# Shaping a nanobody against a DUF2203 protein

A surface that mixes charge with grease poses an awkward chemical problem: a binder has to cover the hydrophobic side chains without stranding the charged ones away from water. This site, on a DUF2203 domain-containing protein from the FCB group of bacteria, combined a glutamate-rich helix, a tyrosine-bearing loop and a short strand. The binder was a 124-residue nanobody. All structures and binding outcomes here were computed, not measured.

Target sequence: MKYLHEKHFTIEEAKSLVEQIKPLVARMIELKRILDLKGYDIYQHRYFTGSPNGEKNYPPEVEELVGLIEEIENMGVLVKGIEQGLIDFPHIRQNGQEVYLCWMYGESSINYWHTISEGFMGRKPIEEI

Starting nanobody: QVQLVESGGGLVQAGDSLRLACAASGINFKLAAMGWFRQAPGKEREYIARIGAGNGRTYYADSVKGRYTISRDNAKNTAYLQMNSLKPEDTANYYCAAALFSSSLLLESDYDYWGQGTQVTVSS

In silico complex, binder last:
Amino acid sequence: MKYLHEKHFTIEEAKSLVEQIKPLVARMIELKRILDLKGYDIYQHRYFTGSPNGEKNYPPEVEELVGLIEEIENMGVLVKGIEQGLIDFPHIRQNGQEVYLCWMYGESSINYWHTISEGFMGRKPIEEI
Amino acid sequence: QVQLVESGGGLVQAGDSLRLACAASGINFKLAAMGWFRQAPGKEREYIARIGAGNGRTYYADSVKGRYTISRDNAKNTAYLQMNSLKPEDTANYYCAAALFSSSLLLESDYDYWGQGTQVTVSS
Repeated sequence: MKYLHEKHFTIEEAKSLVEQIKPLVARMIELKRILDLKGYDIYQHRYFTGSPNGEKNYPPEVEELVGLIEEIENMGVLVKGIEQGLIDFPHIRQNGQEVYLCWMYGESSINYWHTISEGFMGRKPIEEI
Repeated sequence: QVQLVESGGGLVQAGDSLRLACAASGINFKLAAMGWFRQAPGKEREYIARIGAGNGRTYYADSVKGRYTISRDNAKNTAYLQMNSLKPEDTANYYCAAALFSSSLLLESDYDYWGQGTQVTVSS
């Protein structure tokens, strides 16, 4: 069966990696907050006040944010929500189905999963995996 | 307002090369993952390549591995698809797509913005 992702995590691998990425995710969330306080729209590369200031350079905080996202995603995980710190881990269930283990910053461990199509709104307890 | 505009399509012969470009505006391009899809007449849209945010990791569908190269120029807000050794079966409308939140997913539903497409026709 062909899968969308080349890399997949066991539940234990994902739990271990959560501990490694927590500082990176915390910094990612902080950078988003800093950019919000500056009135900067990270999605449209403009300031909330509506006037372009003529500057095409990215703020330094955007450069760092991009680097963090690259670092996290190079580990084979998915950043699904920057300000929430929402991370998905590709996983293959015992029945062969490709799904995501799901972690949001502040949660103690990997306690949820969801199908690829349902996303975060369709989260199920890890006991049902 | 977000716009993705593809260019570089055309009619070529088997074995030729083409380079497609996707110019983006209204989006924080450096923070976006960029993808290319194609749709041949009467077929479903097919994922072909993607490149992550920044100068991120590239991925390719098996059907184009070794023949296509995706790249990006963040200073020009442009993604590229270099297509080599073209075959008649590569004939399709080629679409550029962008995903904010740096999704690595390969599904159409993971992309937030789409271009209108550029036609590539490869004659035998």

Residues are numbered sequentially along each chain, not by an antibody scheme. At the start, the nanobody's CDR1 loop lay against the target's Tyr40 to His45 stretch, CDR2 reached target Glu70, and CDR3 spanned target Tyr43, the strand around Lys80, and Leu4. Each design was made from, and compared with, the best one so far, called the reference. Substitutions always refer to the nanobody.

Design 1. All told, the variant with asparagine 55 to lysine and leucine 100 to phenylalanine was predicted to bind more strongly, and it became the reference. Position 55, in CDR2, kept its backbone hydrogen bond to target Glu70. In CDR3, Phe100 rested on target Tyr43 as leucine had, and the binder's Leu31 now joined it there. Ring against ring and a positive charge near an acidic helix were both plausible gains, but neither was tested alone.

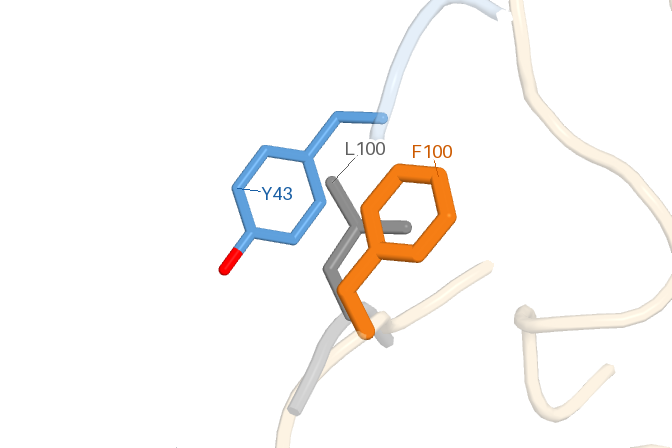
Leucine 100 to phenylalanine beside target Tyr43, with the old side chain gray, the new one orange and target residues blue. Here and below, any dashes link polar atoms that lie close in one sampled model; some don't hold up in repeat predictions, and the text doesn't count them.

Design 2. When we introduced isoleucine 27 to leucine and phenylalanine 101 to tryptophan, we saw about the same predicted binding, so the reference stayed. Either residue at CDR1 position 27 only grazed the target. Trp101 kept target Tyr43 and traded Lys80 for Ile69, Val79 and Ile82, while the binder's Leu31 left Tyr43. The larger ring seemed to fit, with no net benefit for the pair.

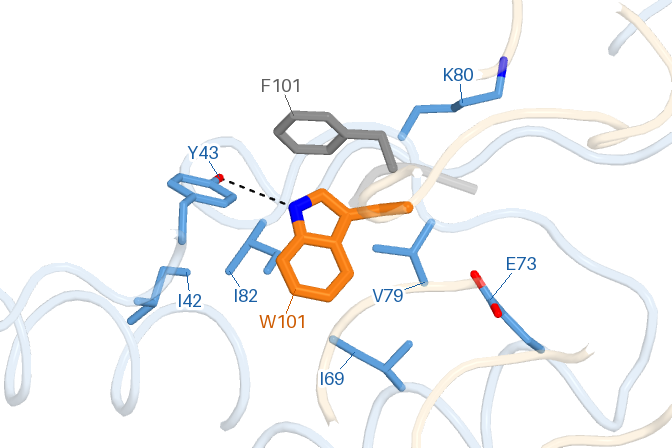
Phenylalanine 101 to tryptophan among target residues including Tyr43, Ile69, Val79, Lys80 and Ile82.

Design 3. Carrying leucine 106 to alanine, the modelled complex appeared about as stable as the reference, which was retained. This CDR3 leucine had leaned on target Leu4, which alanine scarcely reached. That hydrophobic contact apparently contributed little.

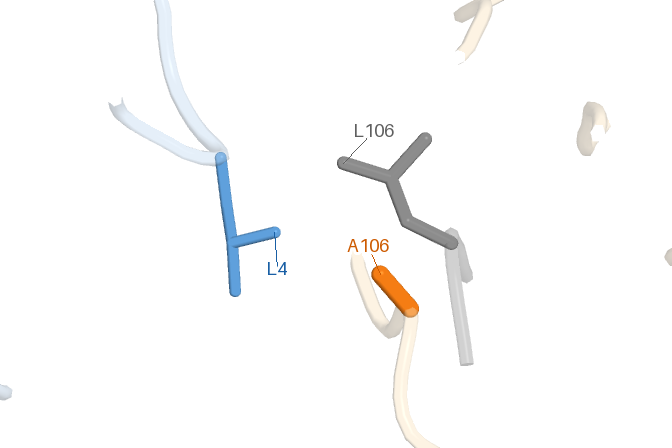
Leucine 106 to alanine near target Leu4.

Design 4. With glycine 56 to aspartate in place, the reference remained the better predicted binder. The CDR2 glycine had brushed target Glu70, whereas aspartate found no lasting partner. The nanobody shifted, and its Asn28 lost hydrogen bonds to the backbone of target Ile42 and Tyr43. Repulsion from the acidic helix or the loss of glycine's flexibility may have been responsible.

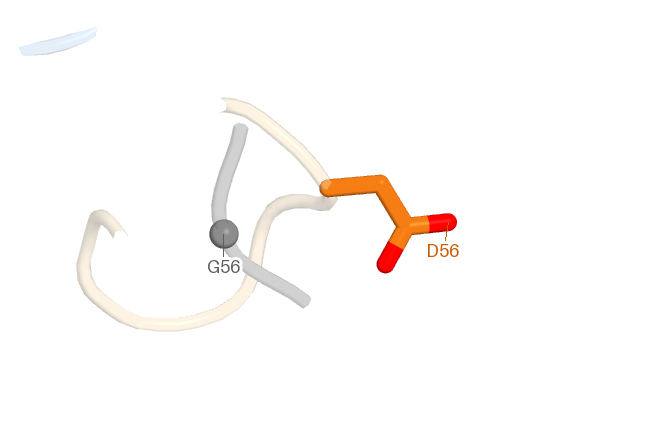
Glycine 56 to aspartate, with the old binder laid onto the new pose and no target residue near enough to draw.

Design 5. According to the prediction, the glycine 52 to arginine variant bound far better than the reference, and it took over that role. Glycine had made no steady contact, but arginine reached from CDR2 to target Glu73 and Asn74, hydrogen bonding with the latter. In CDR3, Ser102 also gained hydrogen bonds to target Val79 and Lys80. A long, positive side chain suited this acidic end of the helix, and probably helped seat CDR3 against the strand.

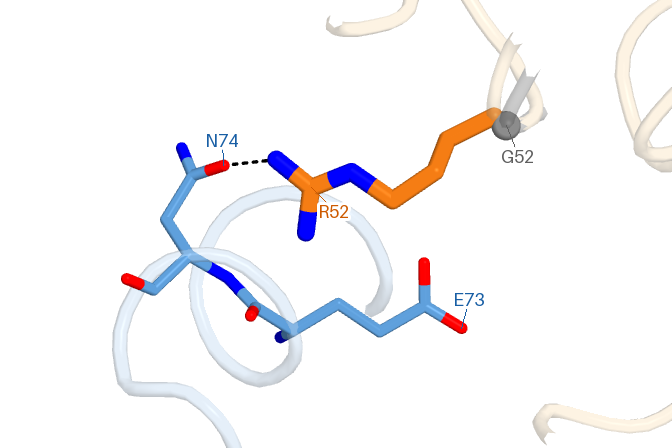
Glycine 52 to arginine beside target Glu73 and Asn74.

Design 6. All told, the leucine 31 to tyrosine variant was predicted to bind far more weakly and was dropped. In CDR1, leucine had nestled against target Ile42 and Tyr43. Tyrosine instead met Tyr58, Val62, Glu63 and Val66, with a hydrogen bond to Glu63. The pose moved, and the binder's Asn28 lost bonds to the target backbone, a cost the new contacts evidently did not cover.

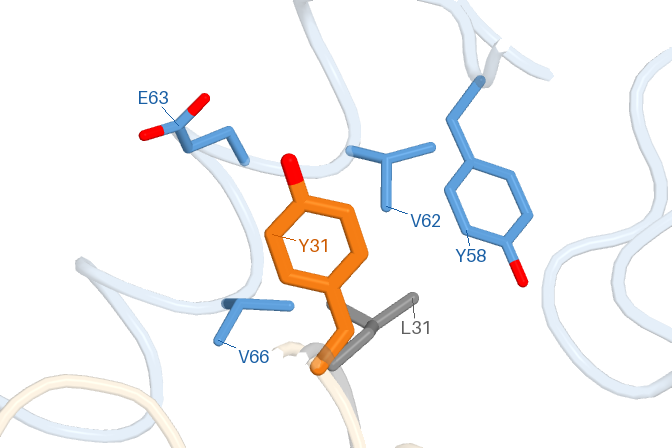
Leucine 31 to tyrosine by target Tyr58, Val62, Glu63 and Val66, with the old binder laid onto the new pose.

Design 7. When we introduced serine 102 to aspartate and leucine 106 to methionine, we saw much looser predicted binding and kept neither. Ser102 had hydrogen bonded to target Glu73, Val79 and Lys80. Aspartate retained only the backbone pairing with Val79 among those bonds, and placed a negative charge beside Glu73. Met106 touched target Leu4 as before, making the aspartate the likelier culprit.

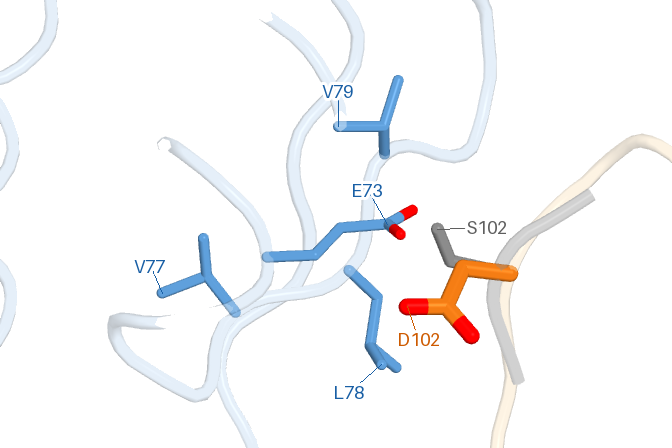
Serine 102 to aspartate near target Glu73, Val77, Leu78 and Val79.

Design 8. Carrying asparagine 28 to threonine and serine 104 to asparagine, the modelled complex appeared far less stable than the reference, which stood. Thr28 still hydrogen bonded to the target loop's backbone but no longer packed against its Ile42 and His45. In CDR3, position 104 left target Leu4, as did the neighboring Leu107. Either loss of packing could have mattered.

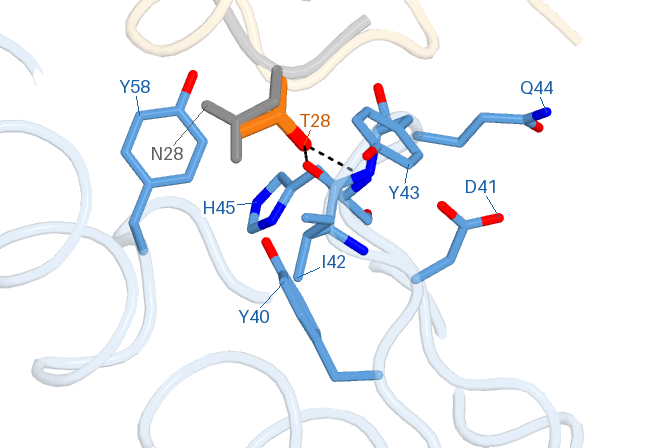
Asparagine 28 to threonine beside target Tyr40 through His45 and Tyr58.

Design 9. With arginine 52 to proline and leucine 106 to isoleucine in place, the reference remained by far the better predicted binder. Proline gave up the arginine's hold on target Glu73 and Asn74, and the binder's Ser102 lost the bonds that had arrived with arginine. Ile106 still touched target Leu4, so suspicion fell mainly on position 52.

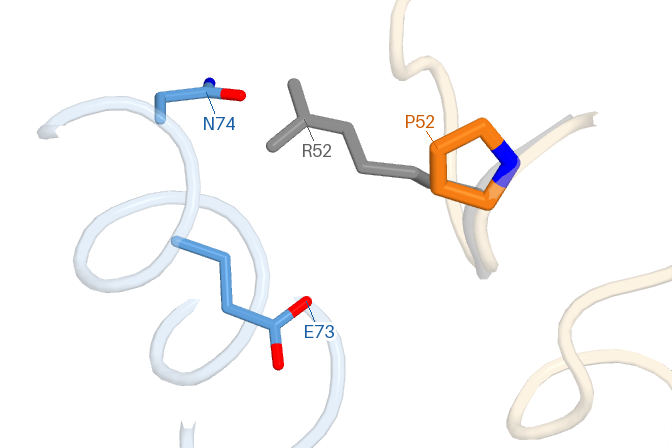
Arginine 52 to proline near target Glu73 and Asn74.

Design 10. According to the prediction, the variant with leucine 31 to phenylalanine and arginine 52 to lysine bound far worse than the reference, and it was set aside. Like tyrosine, Phe31 left target Ile42 and Tyr43 for Tyr58 and the helix, and the pose changed. Lys52 formed a salt bridge with target Glu73, yet the binder's Ser102 lost its bonds to target Val79. Whether lysine alone could replace arginine remained open.

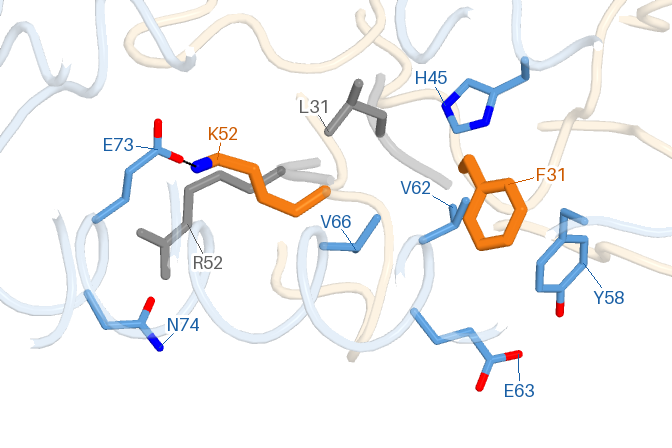
Leucine 31 to phenylalanine and arginine 52 to lysine, with target His45, Tyr58, Val62, Glu63, Val66, Glu73 and Asn74.

Design 11. All told, the variant with leucine 31 to alanine and glycine 56 to arginine was predicted to bind far more weakly and went no further. Ala31 lost target Ile42 and Tyr43 and only skimmed the helix, while Arg56 found no stable partner. The nanobody shifted, loosening Asn28 from the target loop. Position 56 had now seen both charges in displaced poses, hinting that glycine itself mattered, though the alanine could also explain this result.

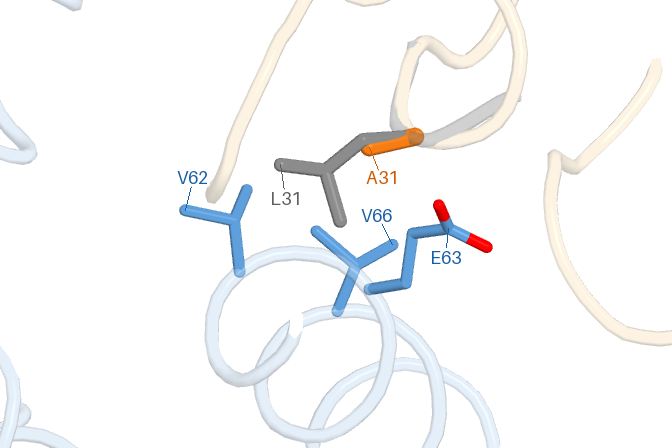
Leucine 31 to alanine near target Val62, Glu63 and Val66, with the old binder laid onto the new pose.

Design 12. When we introduced lysine 55 to serine and leucine 106 to isoleucine, we saw tighter predicted binding, and this design became the reference. Ser55 kept the backbone hydrogen bond to target Glu70 and added one from its hydroxyl, a good donor for a carboxylate. Ile106 drew back from target Leu4. Since alanine at 106 had made little difference, serine was the likelier source of the gain, although it was not tested alone.

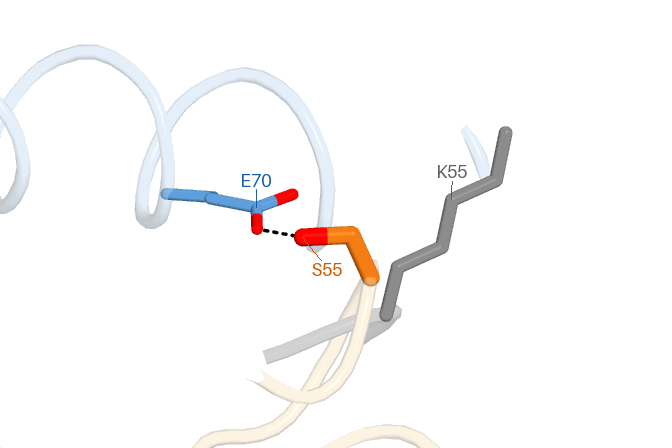
Lysine 55 to serine beside target Glu70.

Design 13. Carrying serine 104 to proline, the modelled complex appeared far less stable than the reference, so serine stayed. Proline kept contact with target Leu4 and added His5, but the binder's Ser102 lost its backbone bond to target Lys80. The rigid ring may have bent CDR3 out of its fit with the strand.

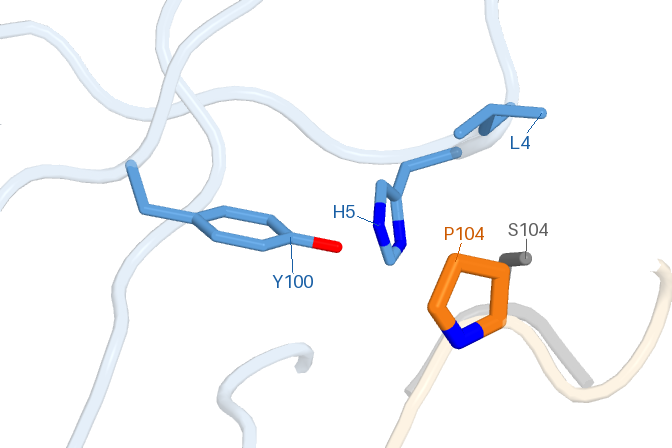
Serine 104 to proline near target Leu4, His5 and Tyr100.

Design 14. With leucine 31 to glutamine in place, the reference remained much the better predicted binder. Glutamine abandoned target Ile42 and Tyr43, touching Val62 and hydrogen bonding to His45. The pose slid, and the binder's Asn28 lost its bonds to target Tyr40 and Ile42. Aromatic, small and polar replacements had all accompanied a shift, suggesting that leucine's shape and greasiness together held CDR1 in position.

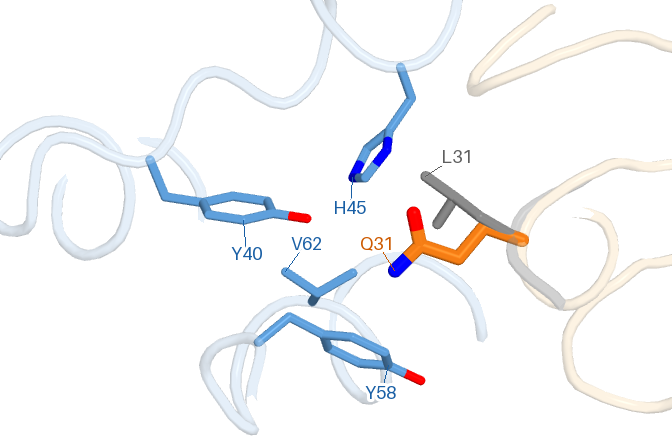
Leucine 31 to glutamine near target Tyr40, His45, Tyr58 and Val62, with the old binder laid onto the new pose.

Design 15. According to the prediction, the lysine 30 to phenylalanine variant bound about as well as the reference, which was kept. This CDR1 lysine had lain against target Tyr58 and formed a salt bridge with Glu63. Phenylalanine packed against both and reached Val66, apparently making up in surface contact what it lost in charge pairing.

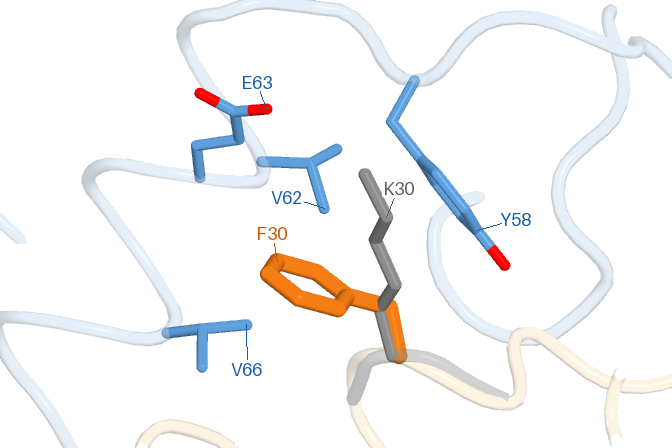
Lysine 30 to phenylalanine by target Tyr58, Val62, Glu63 and Val66.

Design 16. All told, the arginine 52 to asparagine variant was predicted to bind far more weakly and was discarded. In the current reference, arginine formed a salt bridge with target Glu73. The shorter, neutral asparagine made no lasting contact, and the binder's Ser102 lost a bond to target Val79. Polarity alone seemed insufficient without reach and charge.

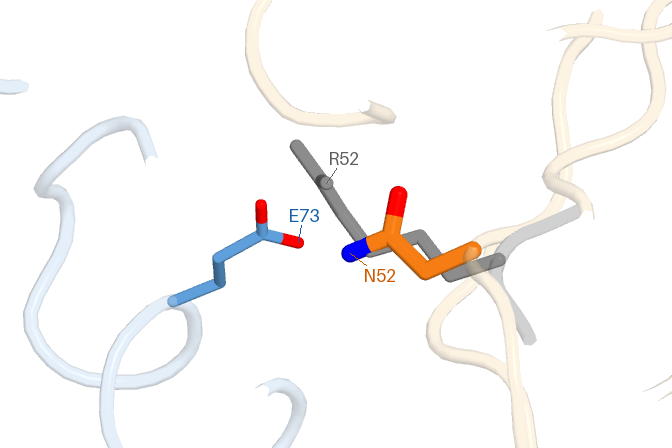
Arginine 52 to asparagine near target Glu73.

Design 17. When we introduced phenylalanine 100 to tyrosine and serine 102 to arginine, we saw much looser predicted binding, and the reference held. Position 100 moved from target Tyr43 to His45. Arg102 lost all of serine's bonds to target Glu73, Val79 and Lys80, and the nanobody shifted. Despite a charge that complemented Glu73, arginine was probably too bulky, though the tyrosine may have shared the blame.

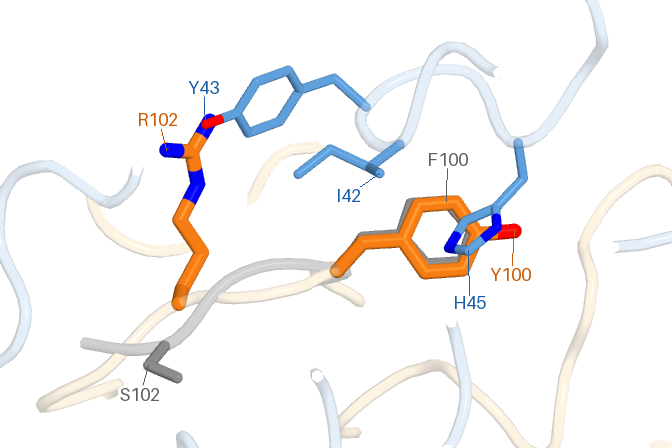
Serine 102 to arginine and phenylalanine 100 to tyrosine near target Ile42, Tyr43 and His45, with the old binder laid onto the new pose.

Design 18. Carrying glycine 54 to valine and serine 104 to proline, the modelled complex appeared less stable than the reference and was not adopted. Where the CDR2 glycine had only grazed the helix, valine packed against target Val66 and Gly67, with a backbone bond to Glu70. Pro104 traded target Leu4 for His5 and Leu78, and the pose shifted at the expense of the binder's Asn28. Proline had already fared badly alone, so valine's own effect was uncertain.

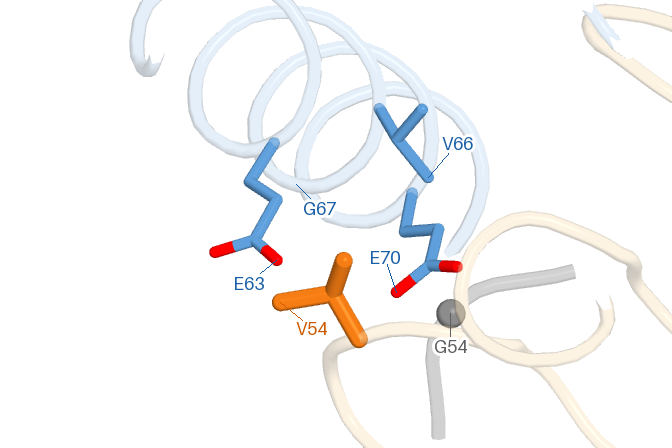
Glycine 54 to valine by target Glu63, Val66, Gly67 and Glu70.

The best overall was design 12, with a confidently modelled interface and far better predicted binding than the start. It carried glycine 52 to arginine, asparagine 55 to serine, leucine 100 to phenylalanine and leucine 106 to isoleucine.

Final nanobody: QVQLVESGGGLVQAGDSLRLACAASGINFKLAAMGWFRQAPGKEREYIARIRAGSGRTYYADSVKGRYTISRDNAKNTAYLQMNSLKPEDTANYYCAAAFFSSSLILESDYDYWGQGTQVTVSS

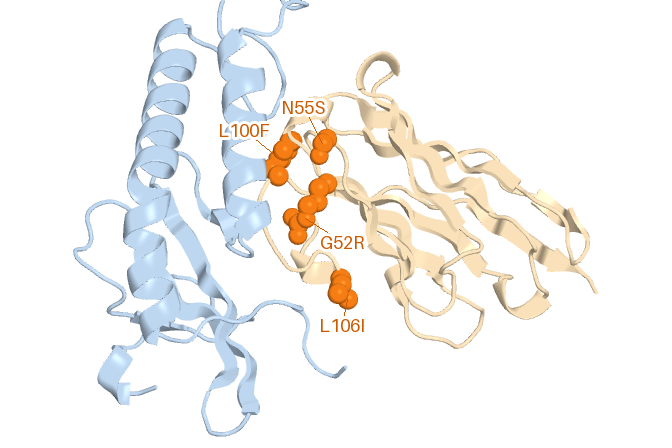
The final complex, with the target pale blue, the binder pale orange and side chains that differ from the start as orange spheres.

Against the target's acidic helix, the predictions favored a long, positive arginine at binder position 52 for Glu73, the clearest single gain, and probably a small hydrogen bond donor at 55 for Glu70. Between Glu73 and the target strand, they favored the compact Ser102. Around target Ile42 and Tyr43, the preferred arrangement had Asn28 bonding to the backbone, Leu31 packing alongside it, and aromatic rings at 100 and 101. Binder positions 30 and 106 looked more forgiving.

The predictions disfavored replacing the binder's Leu31 or Gly56, shortening Arg52, putting acid or bulk at 102, and placing proline at 104. New contacts did not rescue any design that shifted the pose and weakened Asn28's grip on the target loop.